Client: My target is the DUF4219 domain-containing protein from Serpula lacrymans var. lacrymans, with this sequence: MSDSDPKFNLLSGTNYPQWSGEMQAWLMTKELWRLVSGTDKCPVTDAEAQEKCVLRAEKAAGTLYLNVTKEQCIHLDGIIHNPVKILEKLAAVHITKKPGTRFNA

My starting minibinder is: MLTEKDFLEIFREYKRKKMSKEELARLVIRKAREKASSEEIGRYYYLGHNILKFYSDEELDEIQ

Here is the predicted structure of the unmutated complex.
Amino acid sequence: MSDSDPKFNLLSGTNYPQWSGEMQAWLMTKELWRLVSGTDKCPVTDAEAQEKCVLRAEKAAGTLYLNVTKEQCIHLDGIIHNPVKILEKLAAVHITKKPGTRFNA
Amino acid sequence: MLTEKDFLEIFREYKRKKMSKEELARLVIRKAREKASSEEIGRYYYLGHNILKFYSDEELDEIQ
């Protein structure tokens, strides 16, 4: 395998914590994490600015989609345009809710 | 495609009826289904979810 560029592994069933941190860093270098995290919000009435935001969201979603194994792609059906939902779904799939680990008020 | 005028009208209704954010997001989707193509509708699901996830009621009330 060529290592001419920095890389990280595709998301599999066993590497979510590392993948999640590396993916966040990658999206930060592409100026996309601010949108996914909500630091930058899609404008709600300015149509031109809204279109630019949607294109950034699609770039983020595409990046996420291309960095998971084919097995993980089944989780993304129907949400490919929404990078926030993609991340939420992958977290839900890969972070098991356990009794005693949930922090409830 | 929903226009800027469409969104201003949506937000006017949101404020006038004192809707929840959830109702606002559903209104965006409903209006999009009336005017947007099937290729465009995914964007409006994303935009509706963006409102729910990232906007406070106070921020939405300040939009003109």
């Amino acid at each position: 395998m060529s290592d001419s560029d920095p890389k990280f592994n595709l998301l599999s069933g066993t590497n979510y914590p590392q993948w999640s941190g590396e993916m966040q860093a990658w999206l930060m270098t592409k100026e996309l994490w601010r949108l996914v995290s909500g630091t930058d919000k899609c404008p709600v009435t300015d149509a031109e600015a809204q279109e630019k935001c949607v294109l950034r969201a699609e770039k983020a979603a595409g990046t996420l989609y291309l960095n998971v194994t084919k097995e993980q792609c089944i989780h993304l059906d129907g949400i490919i345009h929404n990078p926030v939902k993609i991340l939420e779904k992958l977290a839900a799939v890969h972070i098991t809710k356990k009794p005693g680990t949930r922090f409830n008020a | 495609m929903l226009t800027e005028k469409d969104f201003l009208e949506i937000f006017r209704e949101y404020k006038r009826k004192k809707m929840s954010k959830e109702e606002l997001a559903r209104l965006v989707i409903r209006k999009a289904r009336e005017k947007a193509s099937s290729e465009e509708i995914g964007r409006y699901y994303y935009l509706g979810h963006n409102i729910l996830k990232f906007y406070s009621d106070e921020e939405l009330d300040e939009i003109q």

How does it sit on the target?

Consultant: Everything I say about structure and binding comes from computed predictions, not measurements. The binder's third helix lays Tyr46 and Leu47 around target Cys42, while its His49 and Phe54 meet target Val84. Binder Phe7, Phe11, Ile51, Tyr55 and Ile63 gather around Val44 in a target loop. Binder Arg43, Lys53 and Glu59 form salt bridges with target Glu51, Glu88 and Lys41, respectively.

Client: What happens with R43M and Y46R?

Consultant: They are expected to hurt badly. Binder Arg43 loses its charge, and a charged side chain replaces the ring lying against target Cys42, Ala57, Asn82 and Pro83. That largely nonpolar patch probably suits arginine poorly, but no reliable pose emerges to show it.

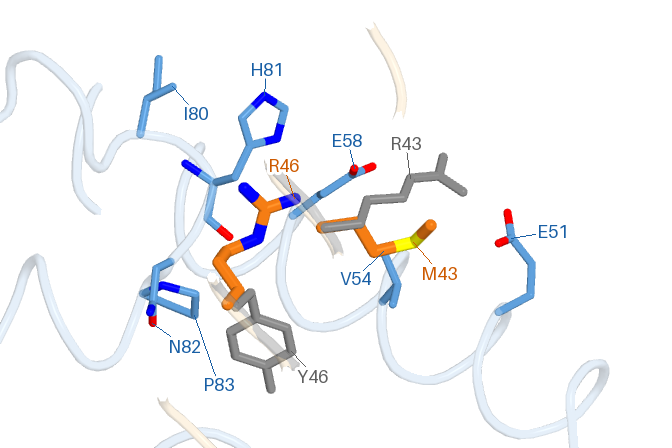
Y46R and R43M overlaid on the earlier pose near target Glu51 and Pro83, with old side chains gray, new ones orange and target residues blue. Throughout, dashed lines are the polar contacts of just the one model drawn; the text counts only contacts that most of the models share.

Client: And E62A with I63L?

Consultant: Little change is expected, so the starting design stays. Binder position 62 has no stable contact either way, and Leu63 touches target Val44 as isoleucine does. The first helix loses some packing on target Val44 and Thr45.

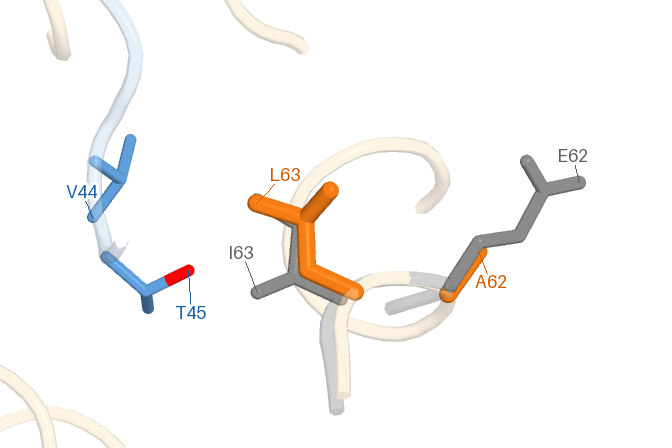
I63L and E62A beside target Val44 and Thr45.

Client: What about E4S and Y46F?

Consultant: These are expected to help, giving the best design so far. Binder Glu4 sits near the like-charged target Asp46, whereas Ser4 is neutral and hydrogen-bonds to the backbone of target Ala47. Binder Phe46 keeps the tyrosine's partners and adds target Cys53. Less repulsion, a better nonpolar fit or both could be responsible.

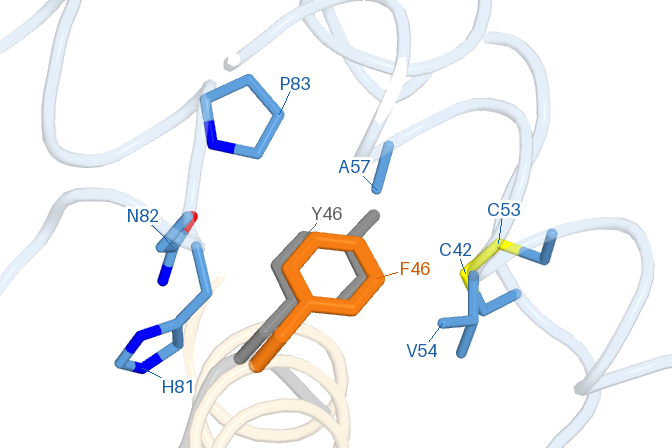
Y46F among target Cys42, Cys53, Ala57 and Pro83.

Client: Suppose I add I29L, I41L and N50M?

Consultant: The prediction is about the same, and none is kept. Binder positions 29 and 41 make no lasting target contact. Met50 trades the asparagine's hydrogen bond to the target Cys42 backbone for added packing on target Lys41, perhaps an even exchange.

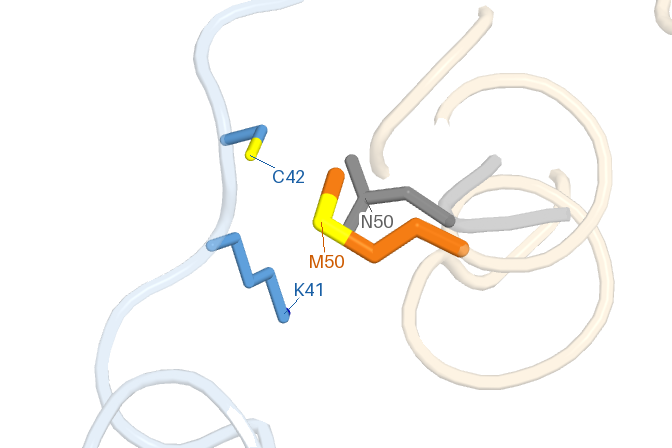
N50M next to target Lys41 and Cys42.

Client: How about N50M with F7N and D57E?

Consultant: That combination is expected to help and becomes the best design so far. Binder Phe7 rests against target Thr45 and Gln50, while the smaller Asn7 hydrogen-bonds to the Thr45 backbone. Met50 again lies on target Lys41 and Cys42, and binder position 57 stays off the interface. Since N50M brings no gain in its other combination, Asn7 is a plausible cause, though it is not isolated.

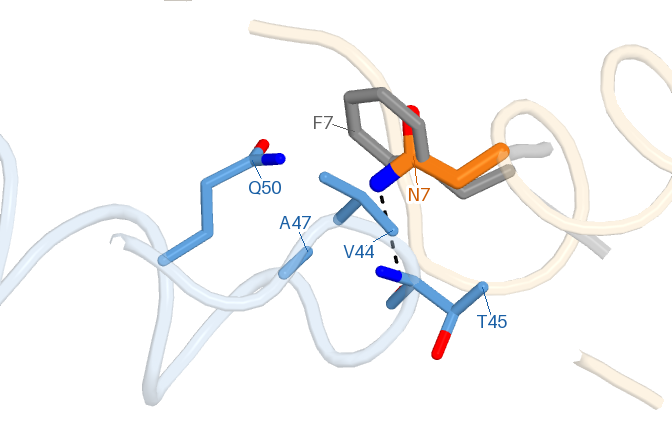
F7N near target Val44, Thr45, Ala47 and Gln50.

Client: What do L2M and F46H do?

Consultant: They are expected to hurt a great deal. Binder position 2 only grazes target Ala47 either way. His46 gains a hydrogen bond to target Asn82 but loses contact with Cys42, suggesting that a smaller, polar ring cannot replace phenylalanine's packing.

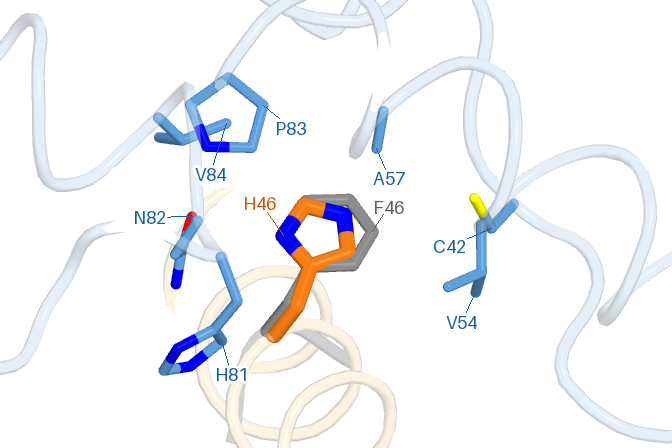
F46H with target Cys42, Ala57, Asn82 and Pro83.

Client: And S4R, F46L and Y55E together?

Consultant: Expect them to hurt severely, with no dependable placement of the binder. They remove the Ser4 hydroxyl that bonds to the backbone of target Thr45 and Ala47, the Phe46 ring, and Tyr55, which covers target Lys41 and Val44 and bonds to the Cys42 backbone. Any of these losses could matter.

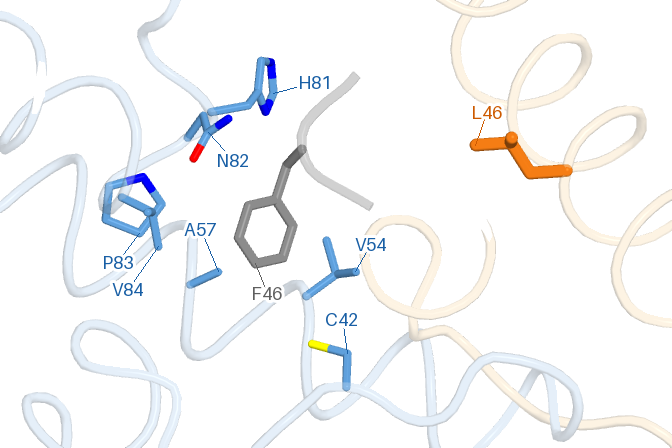
F46L overlaid on the earlier pose near target Cys42, Ala57 and Pro83.

Client: What of R43W, F46E and M50R?

Consultant: This set is also expected to hurt greatly, and its pose is uncertain. Binder Arg43 gives up its salt bridge, which is to target Glu58 in the best design so far. Glu46 would bring charge to the nonpolar patch, and Arg50 might repel target Lys41.

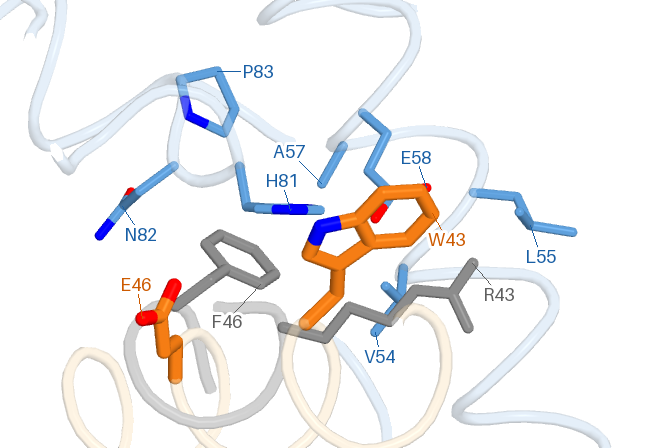
F46E and R43W overlaid on the earlier pose near target Val54, Ala57, Glu58 and Pro83.

Client: How do F54H and Y55H fare?

Consultant: They are expected to hurt. Binder His55 preserves the tyrosine's contacts, including its backbone hydrogen bond. His54 gains a bond to the backbone of target Val36 but lets go of Ser37, Lys41 and Val84. The lost packing at binder position 54 seems the likelier cost, though Arg43 also loses its salt bridge.

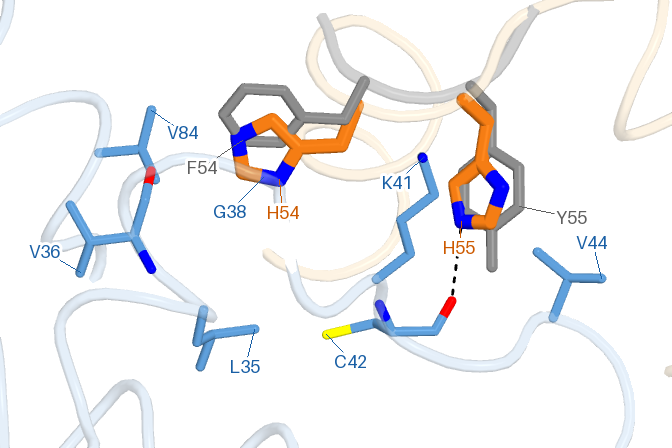
F54H and Y55H among target Val36, Lys41, Cys42, Val44 and Val84.

Client: What about N7F with H49V?

Consultant: The pair is expected to hurt badly. Restoring binder Phe7 adds packing but sacrifices the bond to the target Thr45 backbone. Val49 still touches target Val84 and Lys85, yet cannot make histidine's hydrogen bonds to Asn82 and Glu88. Nonpolar contact apparently does not repay the combined polar losses.

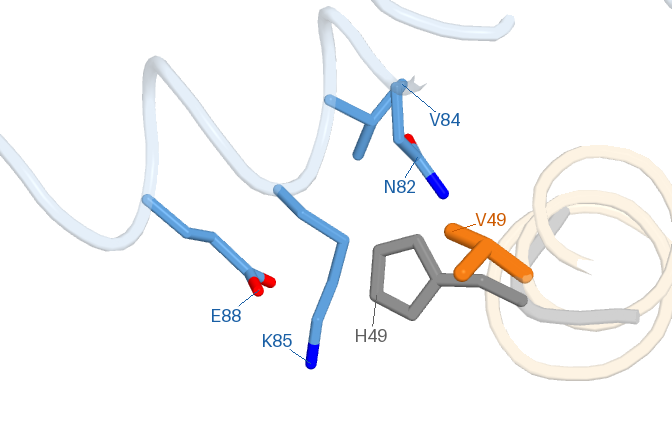
H49V facing target Asn82, Val84, Lys85 and Glu88.

Client: And T3I, S4D and N7H?

Consultant: They are expected to hurt sharply, leaving no trustworthy pose. Binder Thr3 only brushes target Ala47, but Ser4 and Asn7 both hydrogen-bond to the target backbone there. Asp4 would put negative charge back near target Asp46, and His7 may fit less well than asparagine.

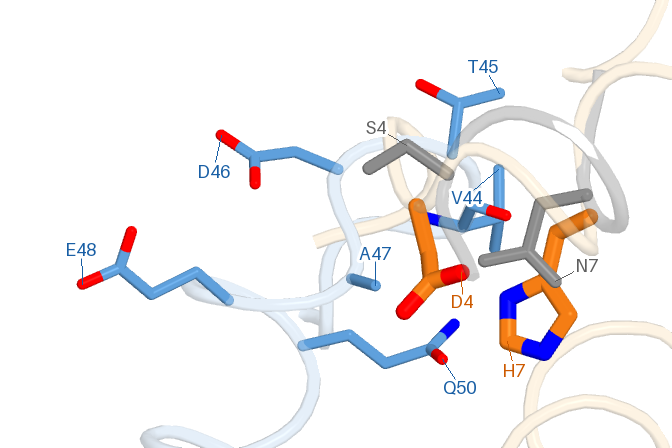
N7H and S4D overlaid on the earlier pose near target Thr45, Asp46 and Ala47.

Client: What is the outlook for T3M, H49Y and E59R?

Consultant: These are expected to hurt heavily too, and the binder finds no clear position. Tyrosine may be too large to reproduce the bonds from binder His49 to target Asn82 and Glu88. Arg59 would replace a salt bridge to target Lys41 with like charges.

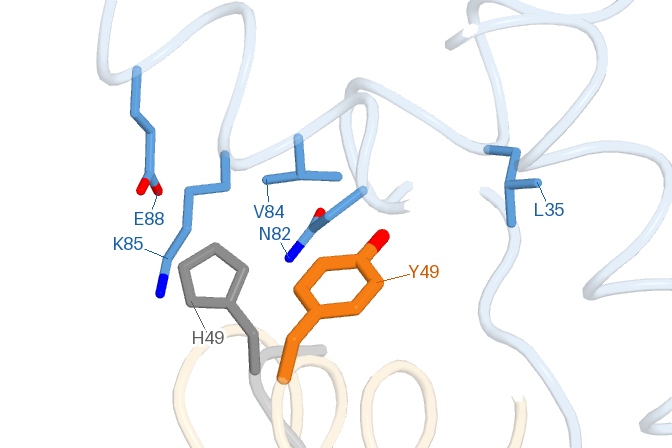
H49Y overlaid on the earlier pose near target Asn82, Val84 and Glu88.

Client: Suppose I make L47F and K53M?

Consultant: That is expected to hurt a lot. Binder Phe47 keeps target Cys42 and Gln50 but exchanges Val54 for Val44. Met53 loses lysine's salt bridge to target Glu88 and its packing on Val84. Either the added bulk or the missing charge could explain it.

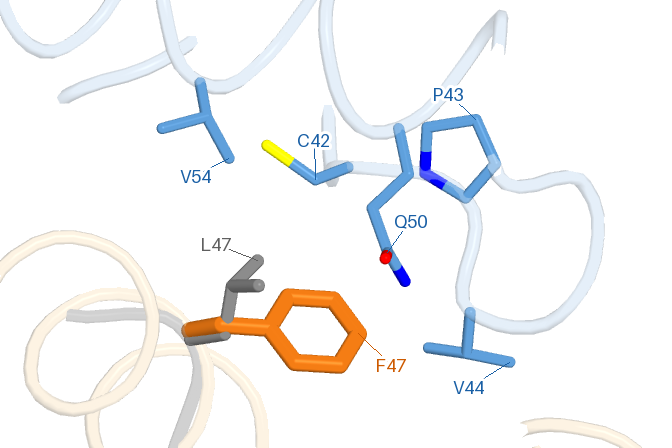
L47F among target Cys42, Val44, Gln50 and Val54.

Client: How about L8Y, R43K and E59D?

Consultant: No real difference is expected, so they are not kept. Binder Lys43 still touches target Val54 and pairs with Glu51 in place of Glu58. Tyr8 and Asp59 hardly reach target Thr45 and Lys41, respectively, which suggests that the binder's Glu59 salt bridge is dispensable.

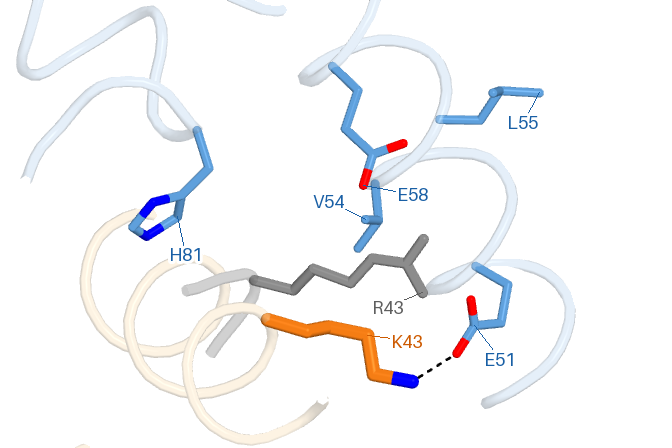
R43K near target Glu51, Val54 and Glu58.

Client: And L47K with M50D?

Consultant: They are expected to hurt greatly, with no credible pose. Binder Leu47 and Met50 both lie against target Cys42, and Leu47 also meets Gln50 and Val54. Charged groups would probably pay heavily for shedding water there.

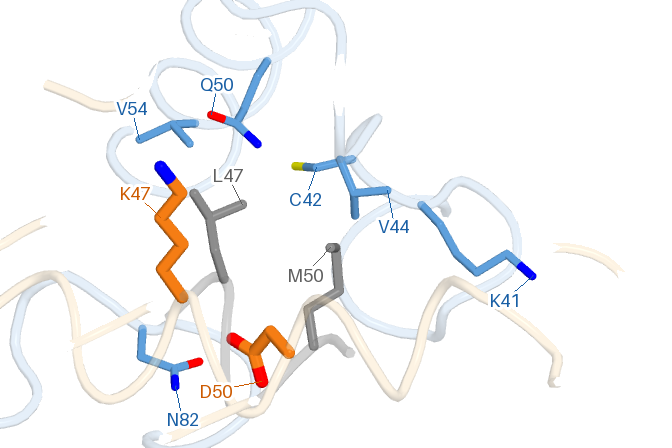
M50D and L47K overlaid on the earlier pose near target Lys41, Cys42 and Val54.

Client: What happens with R43L and F46Q?

Consultant: Again the substitutions are expected to hurt severely, and the pose is unresolved. Binder Leu43 cannot pair with target Glu58, and flexible, polar Gln46 is probably a poor substitute for a flat ring against target Ala57 and Pro83.

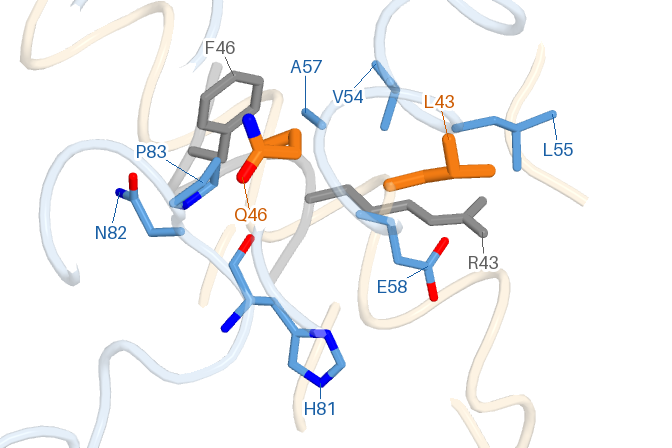
F46Q and R43L with target Val54, Ala57, Glu58 and Pro83.

Client: What about F11M and I41L?

Consultant: They are expected to help, making this the best design so far. Binder Met11 touches target Val44 just as phenylalanine does, and position 41 remains off the interface. The contacts do not explain the gain.

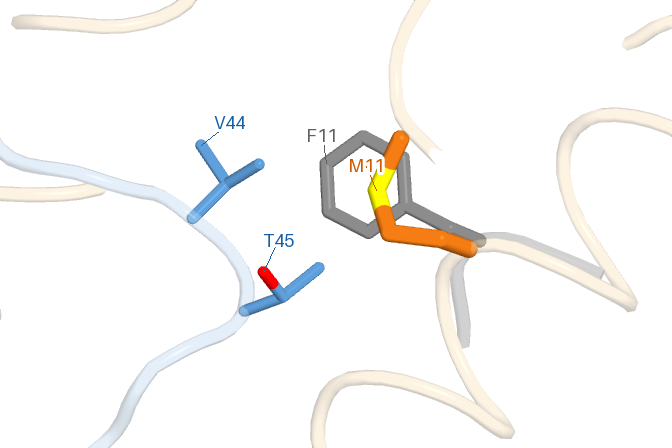
F11M beside target Val44 and Thr45.

Client: And D6E, S37P and Y45E?

Consultant: These are expected to help, and all are kept. Binder Tyr45 has no stable partner, whereas Glu45 hydrogen-bonds to target His81. Elsewhere, binder Met1 gains contact with target Glu51, and binder Phe54 with target Val36. Glu6 and Pro37 make no lasting contact, though proline might stiffen its binder loop. The new bond is an appealing explanation, but the credit cannot be separated.

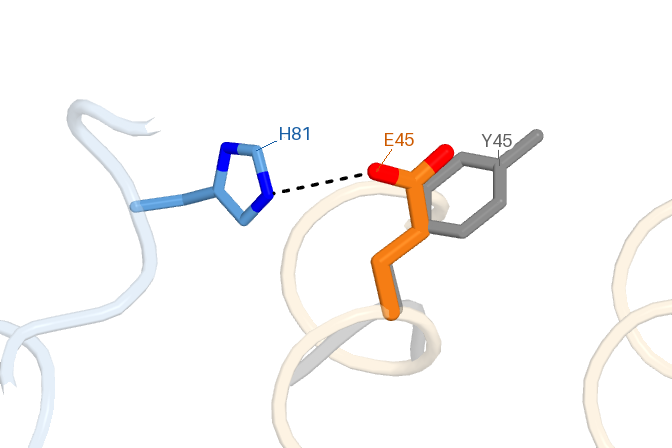
Y45E next to target His81.

Client: Which design is best overall?

Consultant: The one just described, which is predicted to be far better than the start and has a confidently modelled interface. It carries E4S, D6E, F7N, F11M, S37P, I41L, Y45E, Y46F, N50M and D57E: MLTSKENLEIMREYKRKKMSKEELARLVIRKAREKAPSEELGRYEFLGHMILKFYSEEELDEIQ

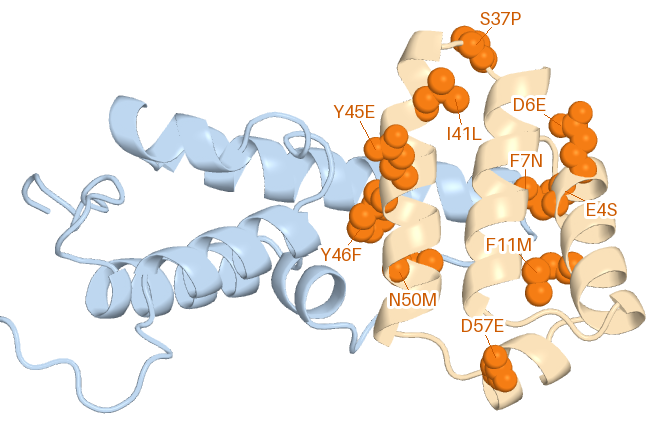
The whole final complex, with the target pale blue, the binder pale orange and side chains that differ from the start as orange spheres.

Client: So what does this target want from a binder?

Consultant: The predictions favor a nonpolar centre around target Cys42, made of binder Phe46, Leu47 and Met50, although asparagine also serves at 50. Beside it, they favor large aromatic rings at binder 54 and 55 over target Lys41, and nonpolar side chains at binder 11, 51 and 63 around target Val44.

Around that centre they favor well-matched polar groups. Small, neutral Ser4 and Asn7 bond to the target backbone at Thr45 and Ala47. Glu45 meets target His81, and His49 meets target Asn82 and Glu88. Positive side chains at binder 43 and 53 face the target's glutamates.

Since the substitutions come in groups, the warnings are inferences. The predictions argue against charge at binder 46, 47 or 50, smaller or polar replacements for Phe46 and Phe54, an acid near target Asp46, and giving up the polar contacts of binder Asn7, His49 and Lys53.